On this target, the residue to notice first is a phenylalanine. It sits on a helix, available to a binder, with small alanines and a few polar residues around it. A good partner has to cover the greasy ring and also satisfy its polar neighbours.

The target is a CobQ/CobB/MinD/ParA nucleotide binding domain-containing protein from Campylobacter, possibly only one domain of it. Everything said here about binding, structures and outcomes alike, comes from a structure prediction model, not from a laboratory test.

Target sequence: MIITFSHPKGGVGKSLLAFNYSVYCEKRENPIIIDLDGQHSISNFNKLRVAKSSLKPLNIKTFSSIDELANFLNNVSENQKIIIDTGGFDSSFNRVALTFADKIITPVSDNPVELMRLYDFSQILKEISAAAGRELKALIVLNRIHVSLKNNIVKEQFANVDNFIFLKSIVRDRAKIKYSVTDGLSVFDEKKSLKDSKANSELKELFKEINKI

Starting binder, a 92-residue minibinder: MSRKIRGFNKEIAVKSFYEQMKKILKKIKKEGTFDDDARELLKIVKKSDGKLTFKDLKKIYKILKRYMKKNNVDPDDQYLIITLSQILKNME

Predicted complex (target, then binder):
């Protein structure tokens, strides 16, 4: 199972969810994480995890060419969970990651600049779908949502985009999601006295929905 | 074990590949190295008239891979070979 986290701008919000998902899956599925991010976000979070905790490090792989990436993805067992965190939009690495994906997870915020880029992302998905000979759809996740904004405004704006599917789960803007990675921790790794129960519940709901589809 | 693509549409994939090959061959002819491999690729693509067979695609794969290795093609342009490899695996 190949799960690709992709966004038209990239960014920390996507990588934060991909890191937390990777830790969520670690015990039961022993995932291999592919870090294609230009800032190496998940790799850096994992370095902090090794340096600042006794927790099991993530199994991260990087690739120097799209040939190496494609060969790996072609030869990996169907039972092996692969989690790909993409880099900048519309690179050859990102196109390979999308081509091989079983599920494409696209976290989006209520930021107007991020929302404007989604139309371009839909068009690029159509191009990759044609080249791959299959229909690629993005599973859109409302992420870092502020309490004062209507969630349905985003869903309504993209209702006519036929290659987007909006997940039911919503992740609000939570300080613990943003800052737990500074200690190499997911929200699931926090000690009981420091846990954010809302962040935990929101991410568990999301990750159960991702695994179910 | 090779991955099977769920919902693979052979006609869409082959048509998309054919159009991409035409674009690359025009670019090669205009500003690239139009060697014997490029000439053979053009011959196969033109003779097919948009209906590339499995045999045609296998032949294109070998020649295109050789051309791109020989002419030091940009890694970003190598995505075409990866899509062809996936088409061949799903048609097999």
């Amino acid at each position: 199972m190949i799960i690709t986290f992709s966004h038209p701008k990239g960014g920390v919000g996507k990588s934060l969810l991909a890191f937390n998902y990777s830790v969520y899956c670690e015990k039961r599925e022993n995932p291999i994480i592919i870090d294609l991010d230009g800032q190496h976000s998940i790799s850096n979070f994992n370095k902090l995890r090794v340096a600042k905790s006794s927790l099991k490090p993530l199994n991260i792989k990087t690739f120097s060419s799209i040939d190496e990436l494609a060969n790996f993805l072609n030869n990996v067992s169907e039972n092996q969970k692969i989690i790909i965190d993409t880099g900048g939009f519309d690179s050859s690495f990102n196109r390979v990651a999308l081509t091989f994906a079983d599920k494409i997870i696209t976290p989006v915020s209520d930021n107007p600049v991020e929302l404007m880029r989604l139309y371009d992302f839909s068009q690029i998905l159509k191009e990759i779908s044609a080249a791959a000979g299959r229909e690629l759809k993005a599973l859109i996740v409302l992420n870092r949502i502020h309490v004062s904004l209507k969630n349905n405004i985003v869903k309504e704006q993209f209702a006519n985009v036929d290659n987007f599917i909006f997940l039911k789960s919503i992740v609000r803007d939570r300080a613990k999601i943003k800052y737990s990675v500074t200690d190499g921790l997911s929200v699931f790794d926090e000690k009981k006295s420091l846990k954010d129960s809302k962040a935990n519940s929101e991410l568990k709901e999301l990750f159960k929905e991702i695994n179910k589809i | 074990m090779s991955r099977k693509i769920r919902g693979f549409n052979k006609e869409i994939a082959v048509k998309s590949f054919y159009e991409q090959m035409k674009k690359i061959l025009k670019k090669i002819k205009k500003e690239g190295t139009f060697d014997d491999d490029a000439r053979e690729l053009l011959k196969i693509v033109k003779k097919s008239d948009g209906k590339l067979t499995f045999k045609d695609l296998k032949k294109i794969y070998k020649i295109l891979k050789r051309y791109m290795k020989k002419n030091n093609v940009d890694p970003d342009d190598q995505y075409l070979i990866i899509t062809l490899s996936q088409i061949l695996k799903n048609m097999e």

The phenylalanine is Phe100 of the target. In the starting model, the binder's helix 4 covers it with Ile82 and Gln86, while Tyr79 reaches the target's Arg95, Val96 and Thr99. The binder's N-terminal loop runs past the target's Ile2, Asp102 and Gly133, and its helix 1 rests on Ala130. Each design below changes the template, meaning the best version so far.

**Design 1: loop residue 7**

Any binding penalty from p.Gly7Ala?

None is predicted, and no bonus either, so the template stays as it was. Residue 7 lies at the margin of the interface, only just near the target's Gly133 and Arg134, and alanine sits there in the same way. One added methyl group probably has too little to touch to matter.

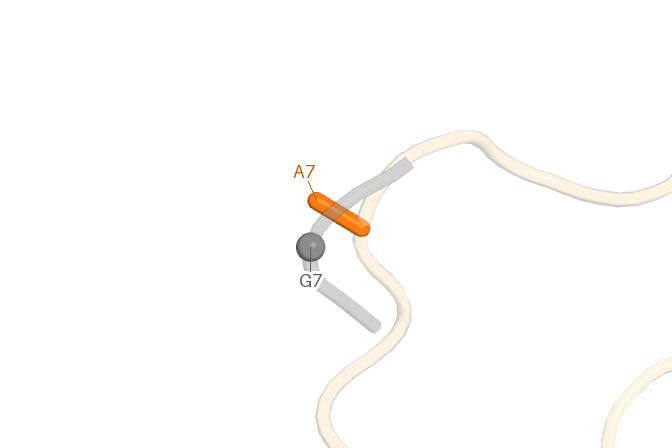
Close-up of p.Gly7Ala, old side chain gray and new one orange, with no target residue close enough to be drawn. Dashes in these pictures mark polar contacts in a single prediction; the text counts only contacts that most of the models share.

**Design 2: four scattered positions**

Is the interaction with the target likely to be reinforced by p.Arg6Leu + p.Ala13Asn + p.Pro75Ala + p.Gln86Lys?

No, it is likely undermined, and the template stays. In the template, Gln86 hydrogen-bonds to the target's Asn74 and packs against Phe100; the other three make only marginal contacts. With all four changed, the model no longer settles on a binding pose. Asparagine may be too bulky at 13, which faces target alanines, but nothing here separates the four.

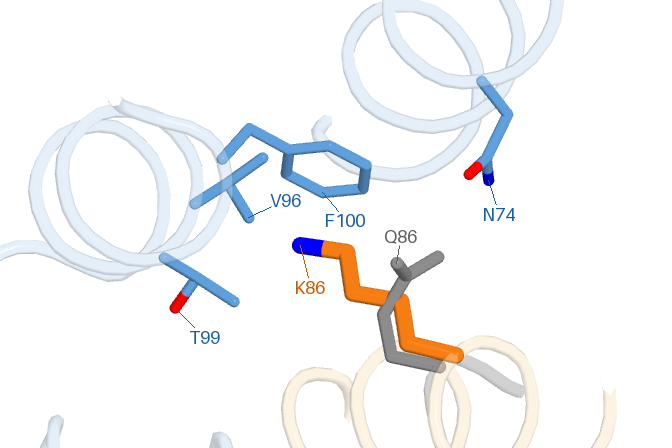
Close-up of p.Gln86Lys, laid onto the earlier design's pose, with the target's Asn74, Val96, Thr99 and Phe100.

**Design 3: a loop and a helix 4 position**

Hypothetically, would p.Asn9Leu + p.Ile82Met make this binder worse at binding the target, or better?

Worse, by prediction, so neither substitution is kept. Asn9 pairs backbone to backbone with the target's Gly133, and Ile82 packs on Ile66, Ala70 and Phe100. The variant has no dependable pose. The old contacts don't say why: leucine still has a backbone to offer, and methionine is still hydrophobic.

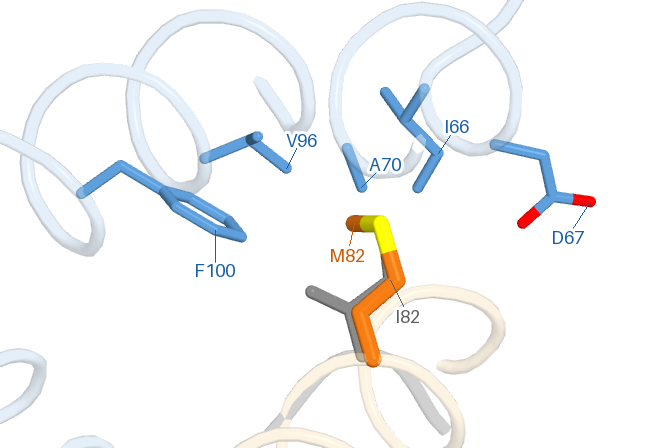
Close-up of p.Ile82Met, laid onto the earlier design's pose, with the target's Ile66, Asp67, Ala70, Val96 and Phe100.

**Design 4: the end of helix 4**

Could I trouble you to assess whether p.Lys89Arg turns this binder into a better or a worse binder?

A better one, the model expects, and Arg89 joins the template. Lys89 hydrogen-bonds to the target's Asn74; Arg89 packs against that residue instead. The positive charge is unchanged, so the gain may come from arginine's broader, flatter end group. As the only substitution, it earns the credit alone.

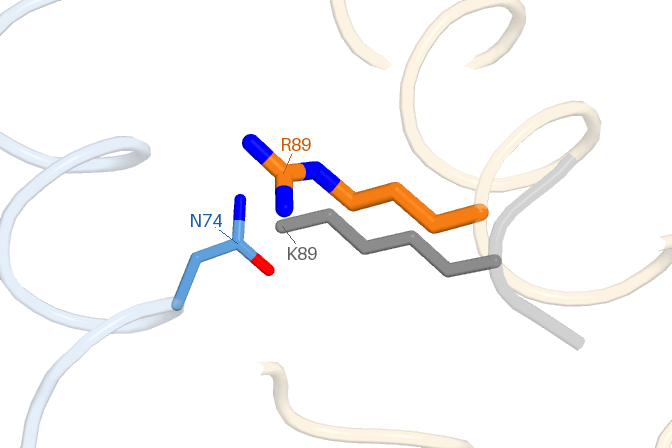
Close-up of p.Lys89Arg with the target's Asn74.

**Design 5: a loop and a helix 4 position**

Any binding penalty from p.Pro75Gln + p.Thr83Val?

None; the prediction is a bonus, and both substitutions are carried forward. Pro75 only grazes the target's Ile66 and Ser92, whereas Gln75 hydrogen-bonds to Ser92. Residue 83 packs on the target's Ala131 before and after. Glutamine's polar side chain, which proline lacks, is the likelier source of the gain, though the two are never tested apart.

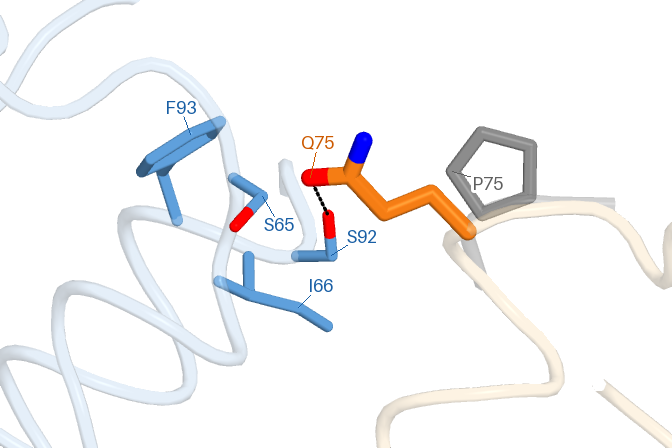
Close-up of p.Pro75Gln with the target's Ser65, Ile66, Ser92 and Phe93.

**Design 6: helix 1 against an alanine**

Is the interaction with the target likely to be reinforced by p.Ser16Ala?

No, likely undermined, and serine stays in the template. Both side chains pack on the target's Ala130, so the listed contacts don't explain the loss. What alanine lacks is the hydroxyl, which suggests that a small polar group is worth having here.

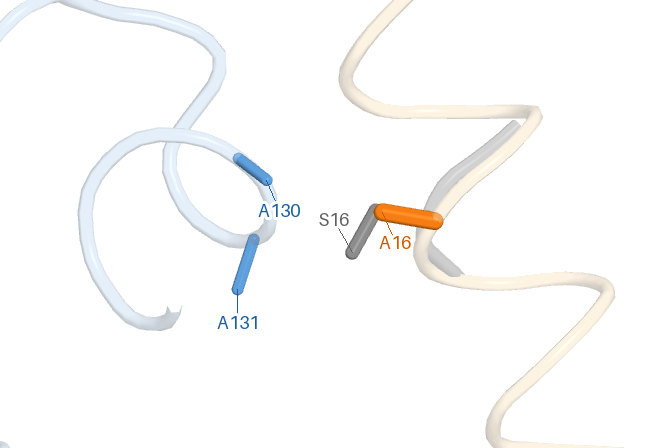
Close-up of p.Ser16Ala with the target's Ala130 and Ala131.

**Design 7: the loop and the start of helix 4**

Hypothetically, would p.Ile5Phe + p.Tyr79Gln make this binder worse at binding the target, or better?

Worse, according to the model, and the template is unchanged. Phe5 keeps Ile5's contact with the target's Arg134 and adds Thr99 and Phe100. Gln79 keeps only Arg95, giving up Val96 and the hydrogen bond to Thr99. Losing tyrosine's aromatic ring may outweigh what Phe5 adds, but the pair isn't separated.

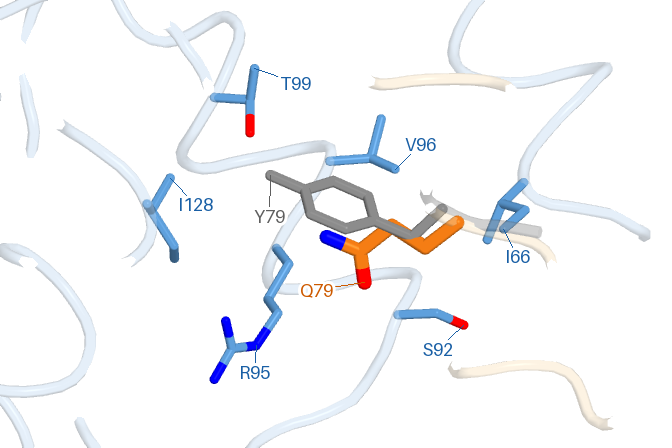
Close-up of p.Tyr79Gln with the target's Ile66, Ser92, Arg95, Val96, Thr99 and Ile128.

**Design 8: four positions, two of them off the interface**

Could I trouble you to assess whether p.Ser2Gly + p.Ile5Thr + p.Lys59Glu + p.Ile81Lys turns this binder into a better or a worse binder?

A better binder, as predicted, and all four enter the template. Lys81 forms a salt bridge with the target's Asp67, where Ile81 had no steady contact. Thr5 packs on Arg134 as Ile5 did, Gly2 only comes near Asn74, and residue 59 touches nothing before or after. Gln75 also resettles, with its side chain now bonded to the backbone of Ile66. The new pairing of opposite charges is a plausible reason, not an isolated one.

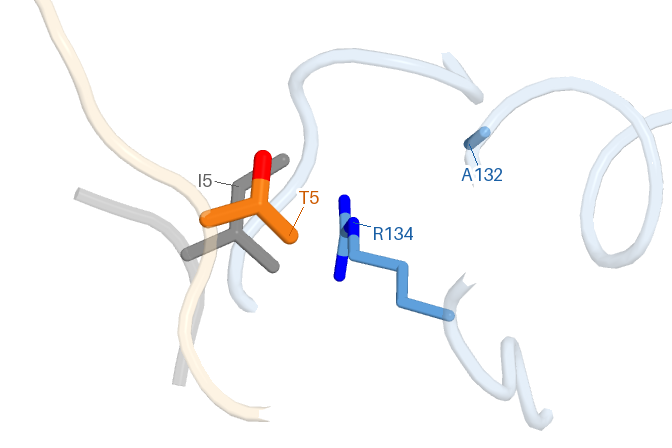
Close-up of p.Ile5Thr with the target's Ala132 and Arg134.

**Design 9: both sides of the phenylalanine**

Any binding penalty from p.Arg3His + p.Gln86Tyr?

None; a bonus is predicted, and both are kept. Arg3's salt bridge with the target's Asp102 goes. His3 instead packs on Ile2 and Val76, pairs backbone to backbone with Asn74, and reaches the backbone of Phe100 with its side chain. Gln86 gives up its bond to Asn74; Tyr86 packs on Thr99, Phe100 and Ala132 and hydrogen-bonds to Arg134. Tyrosine suits a site that is part aromatic, part polar, but the credit is shared.

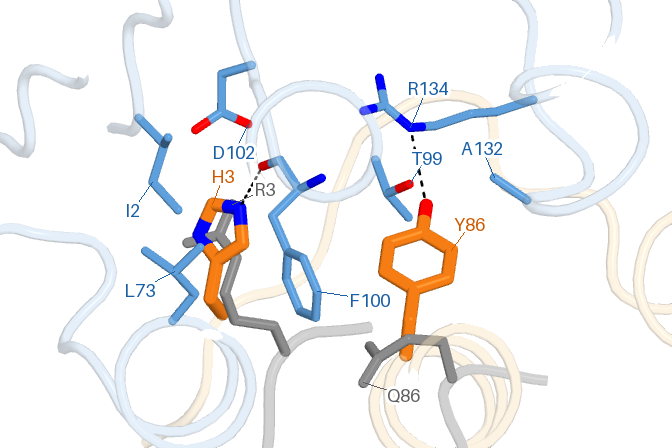
Close-up of p.Arg3His + p.Gln86Tyr with the target's Ile2, Leu73, Thr99, Phe100, Asp102, Ala132 and Arg134.

**Design 10: loop and helix 4 together**

Is the interaction with the target likely to be reinforced by p.His3Phe + p.Phe8Ile + p.Val83Phe + p.Tyr86His?

No, it is likely to be badly undermined, and the template stays. The binder shifts on the target. Phe3 touches only Asp102, His86 keeps only Phe100, and Thr5 loses Arg134. Ile8 moves from Ala132 to Gly133, while Phe83 still packs on Ala131. Phenylalanine can't replace histidine's side-chain hydrogen bond, which may contribute, but four changes share the blame.

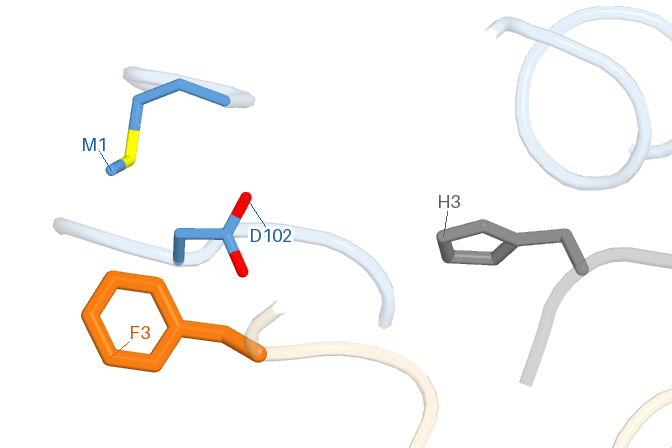
Close-up of p.His3Phe, old binder laid onto the new pose, with the target's Met1 and Asp102.

**Design 11: the loop and helix 1**

Hypothetically, would p.His3Arg + p.Ser16Ala make this binder worse at binding the target, or better?

Worse, the model predicts, so both are dropped. Arg3 regains the salt bridge with the target's Asp102 and still reaches the backbone of Phe100, but loses Val76 and the backbone pairing with Asn74. Ser16 now hydrogen-bonds to the backbone of Ala130, and Ala16 cannot do so through its side chain. That loss probably matters, though this design alone can't divide the blame.

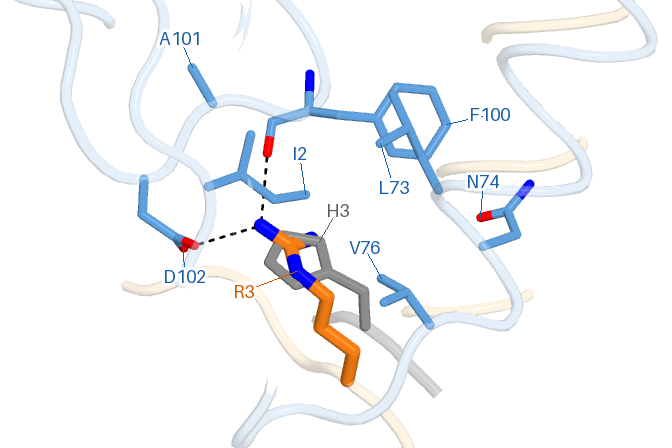
Close-up of p.His3Arg with the target's Ile2, Leu73, Asn74, Val76, Phe100, Ala101 and Asp102.

**Design 12: two positions within helix 4**

Could I trouble you to assess whether p.Tyr79Pro + p.Ser85Gly turns this binder into a better or a worse binder?

A far worse binder, by prediction, and the template is kept. Tyr79 packs on the target's Arg95 and hydrogen-bonds to Thr99, and Ser85 hydrogen-bonds to Asn74. The variant finds no reliable pose. Proline and glycine both tend to disfavour helices, so the helix carrying much of the interface may itself be disturbed.

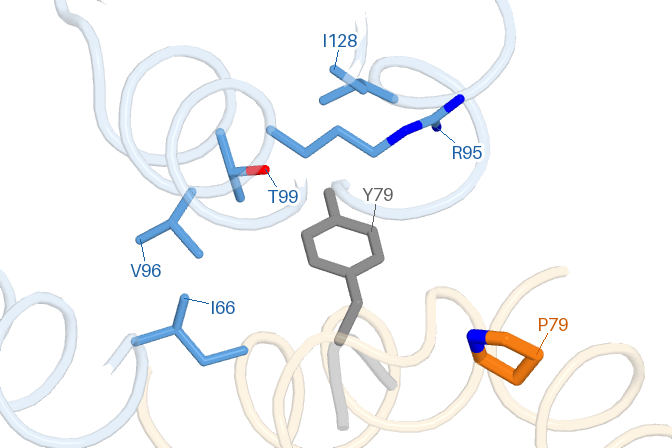
Close-up of p.Tyr79Pro, laid onto the earlier design's pose, with the target's Ile66, Arg95, Val96, Thr99 and Ile128.

**Design 13: a loop acid and a helix 4 aromatic**

Any binding penalty from p.Asp76Glu + p.Tyr86Asn?

Yes, a large one is predicted, and neither is kept. Glu76 actually gains contacts with the target's Ser92. Asn86 still touches Thr99 and Phe100 but loses Ala132 and the hydrogen bond to Arg134, and His3 lets go of Ile2, Asn74 and Val76. Asparagine's smaller, non-aromatic side chain is the likelier weakness, though the two come together.

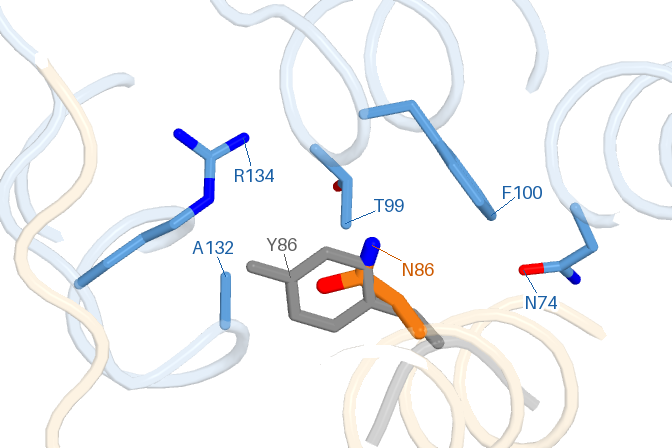
Close-up of p.Tyr86Asn with the target's Asn74, Thr99, Phe100, Ala132 and Arg134.

**Design 14: helix 1, a loop and helix 4**

Is the interaction with the target likely to be reinforced by p.Ala13Tyr + p.Asp76Leu + p.Gln78Tyr + p.Lys81His?

No, likely undermined, and heavily; the template stays. Asp76's hydrogen bond to the target's Ser92 and Lys81's salt bridge with Asp67 are both at stake, while Ala13 and Gln78 sit at the margins. No trustworthy pose remains. Leucine cannot make Asp76's polar contact, which may be part of the trouble, but no single change can be blamed.

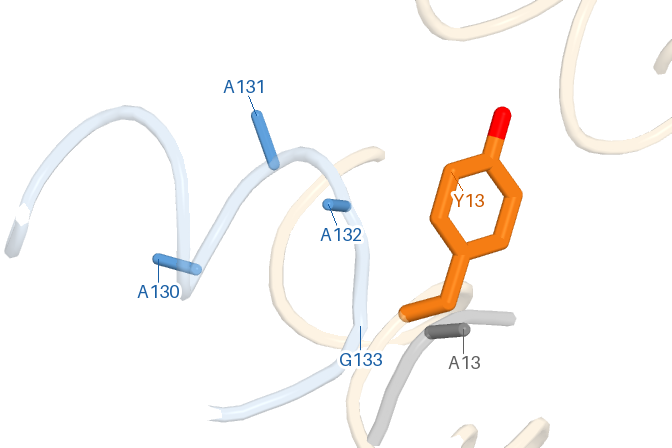
Close-up of p.Ala13Tyr with the target's Ala130, Ala131, Ala132 and Gly133.

**Design 15: loop residue 3 alone**

Hypothetically, would p.His3Arg make this binder worse at binding the target, or better?

Worse, by prediction, and histidine stays. Arg3 again gains the salt bridge with the target's Asp102 and gives up Val76 and the backbone pairing with Asn74; Thr5 also loses its hydrogen bond to Arg134. With nothing else changed, the loss belongs to this substitution. One added charge pair seems not to repay the contacts lost around it.

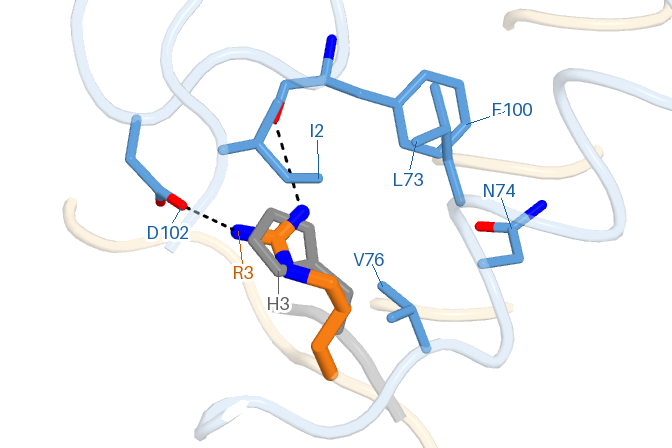
Close-up of p.His3Arg with the target's Ile2, Leu73, Asn74, Val76, Phe100 and Asp102.

**What this target wants**

The overall best is the template as design 9 left it, predicted to be far better than the start.

Final sequence: MGHKTRGFNKEIAVKSFYEQMKKILKKIKKEGTFDDDARELLKIVKKSDGKLTFKDLKEIYKILKRYMKKNNVDQDDQYLKIVLSYILRNME

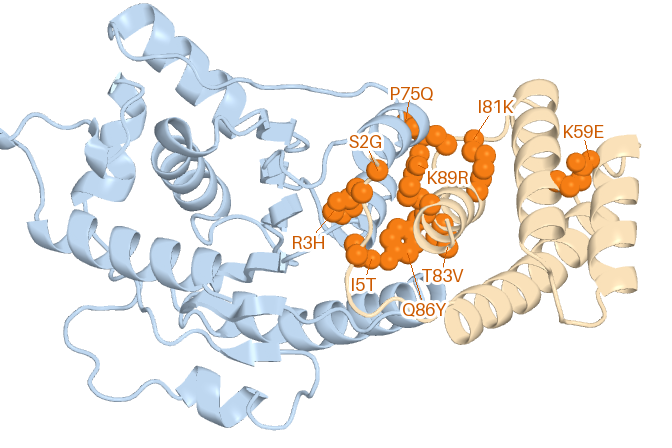
The whole final complex, target pale blue and binder pale orange, with side chains that differ from the start as orange spheres.

The predictions favor a binder that works on Phe100 and its surroundings from two sides, the N-terminal loop and helix 4, with helix 1 resting on the alanines.

The firmest lessons come from substitutions tested alone. Position 3 favors histidine over arginine, despite arginine's salt bridge with Asp102. Position 16 favors serine over alanine, and position 89 arginine over lysine. Position 7 accepts glycine or alanine equally.

Others are likely but less certain, because changes came together. Positions 79 and 86 seem to want tyrosine, which offers both a ring and a polar group. Position 81 suits lysine, facing Asp67. Position 75 suits glutamine and position 76 aspartate, both near Ser92. Position 82 appears to want isoleucine, and position 13 something small.

What to avoid, on these predictions, is proline or glycine within helix 4, bulk against the alanines, and trading several modest contacts for one new one. A gained contact is no guarantee: Phe5, Glu76 and Arg3 each add one in designs that are predicted to bind worse.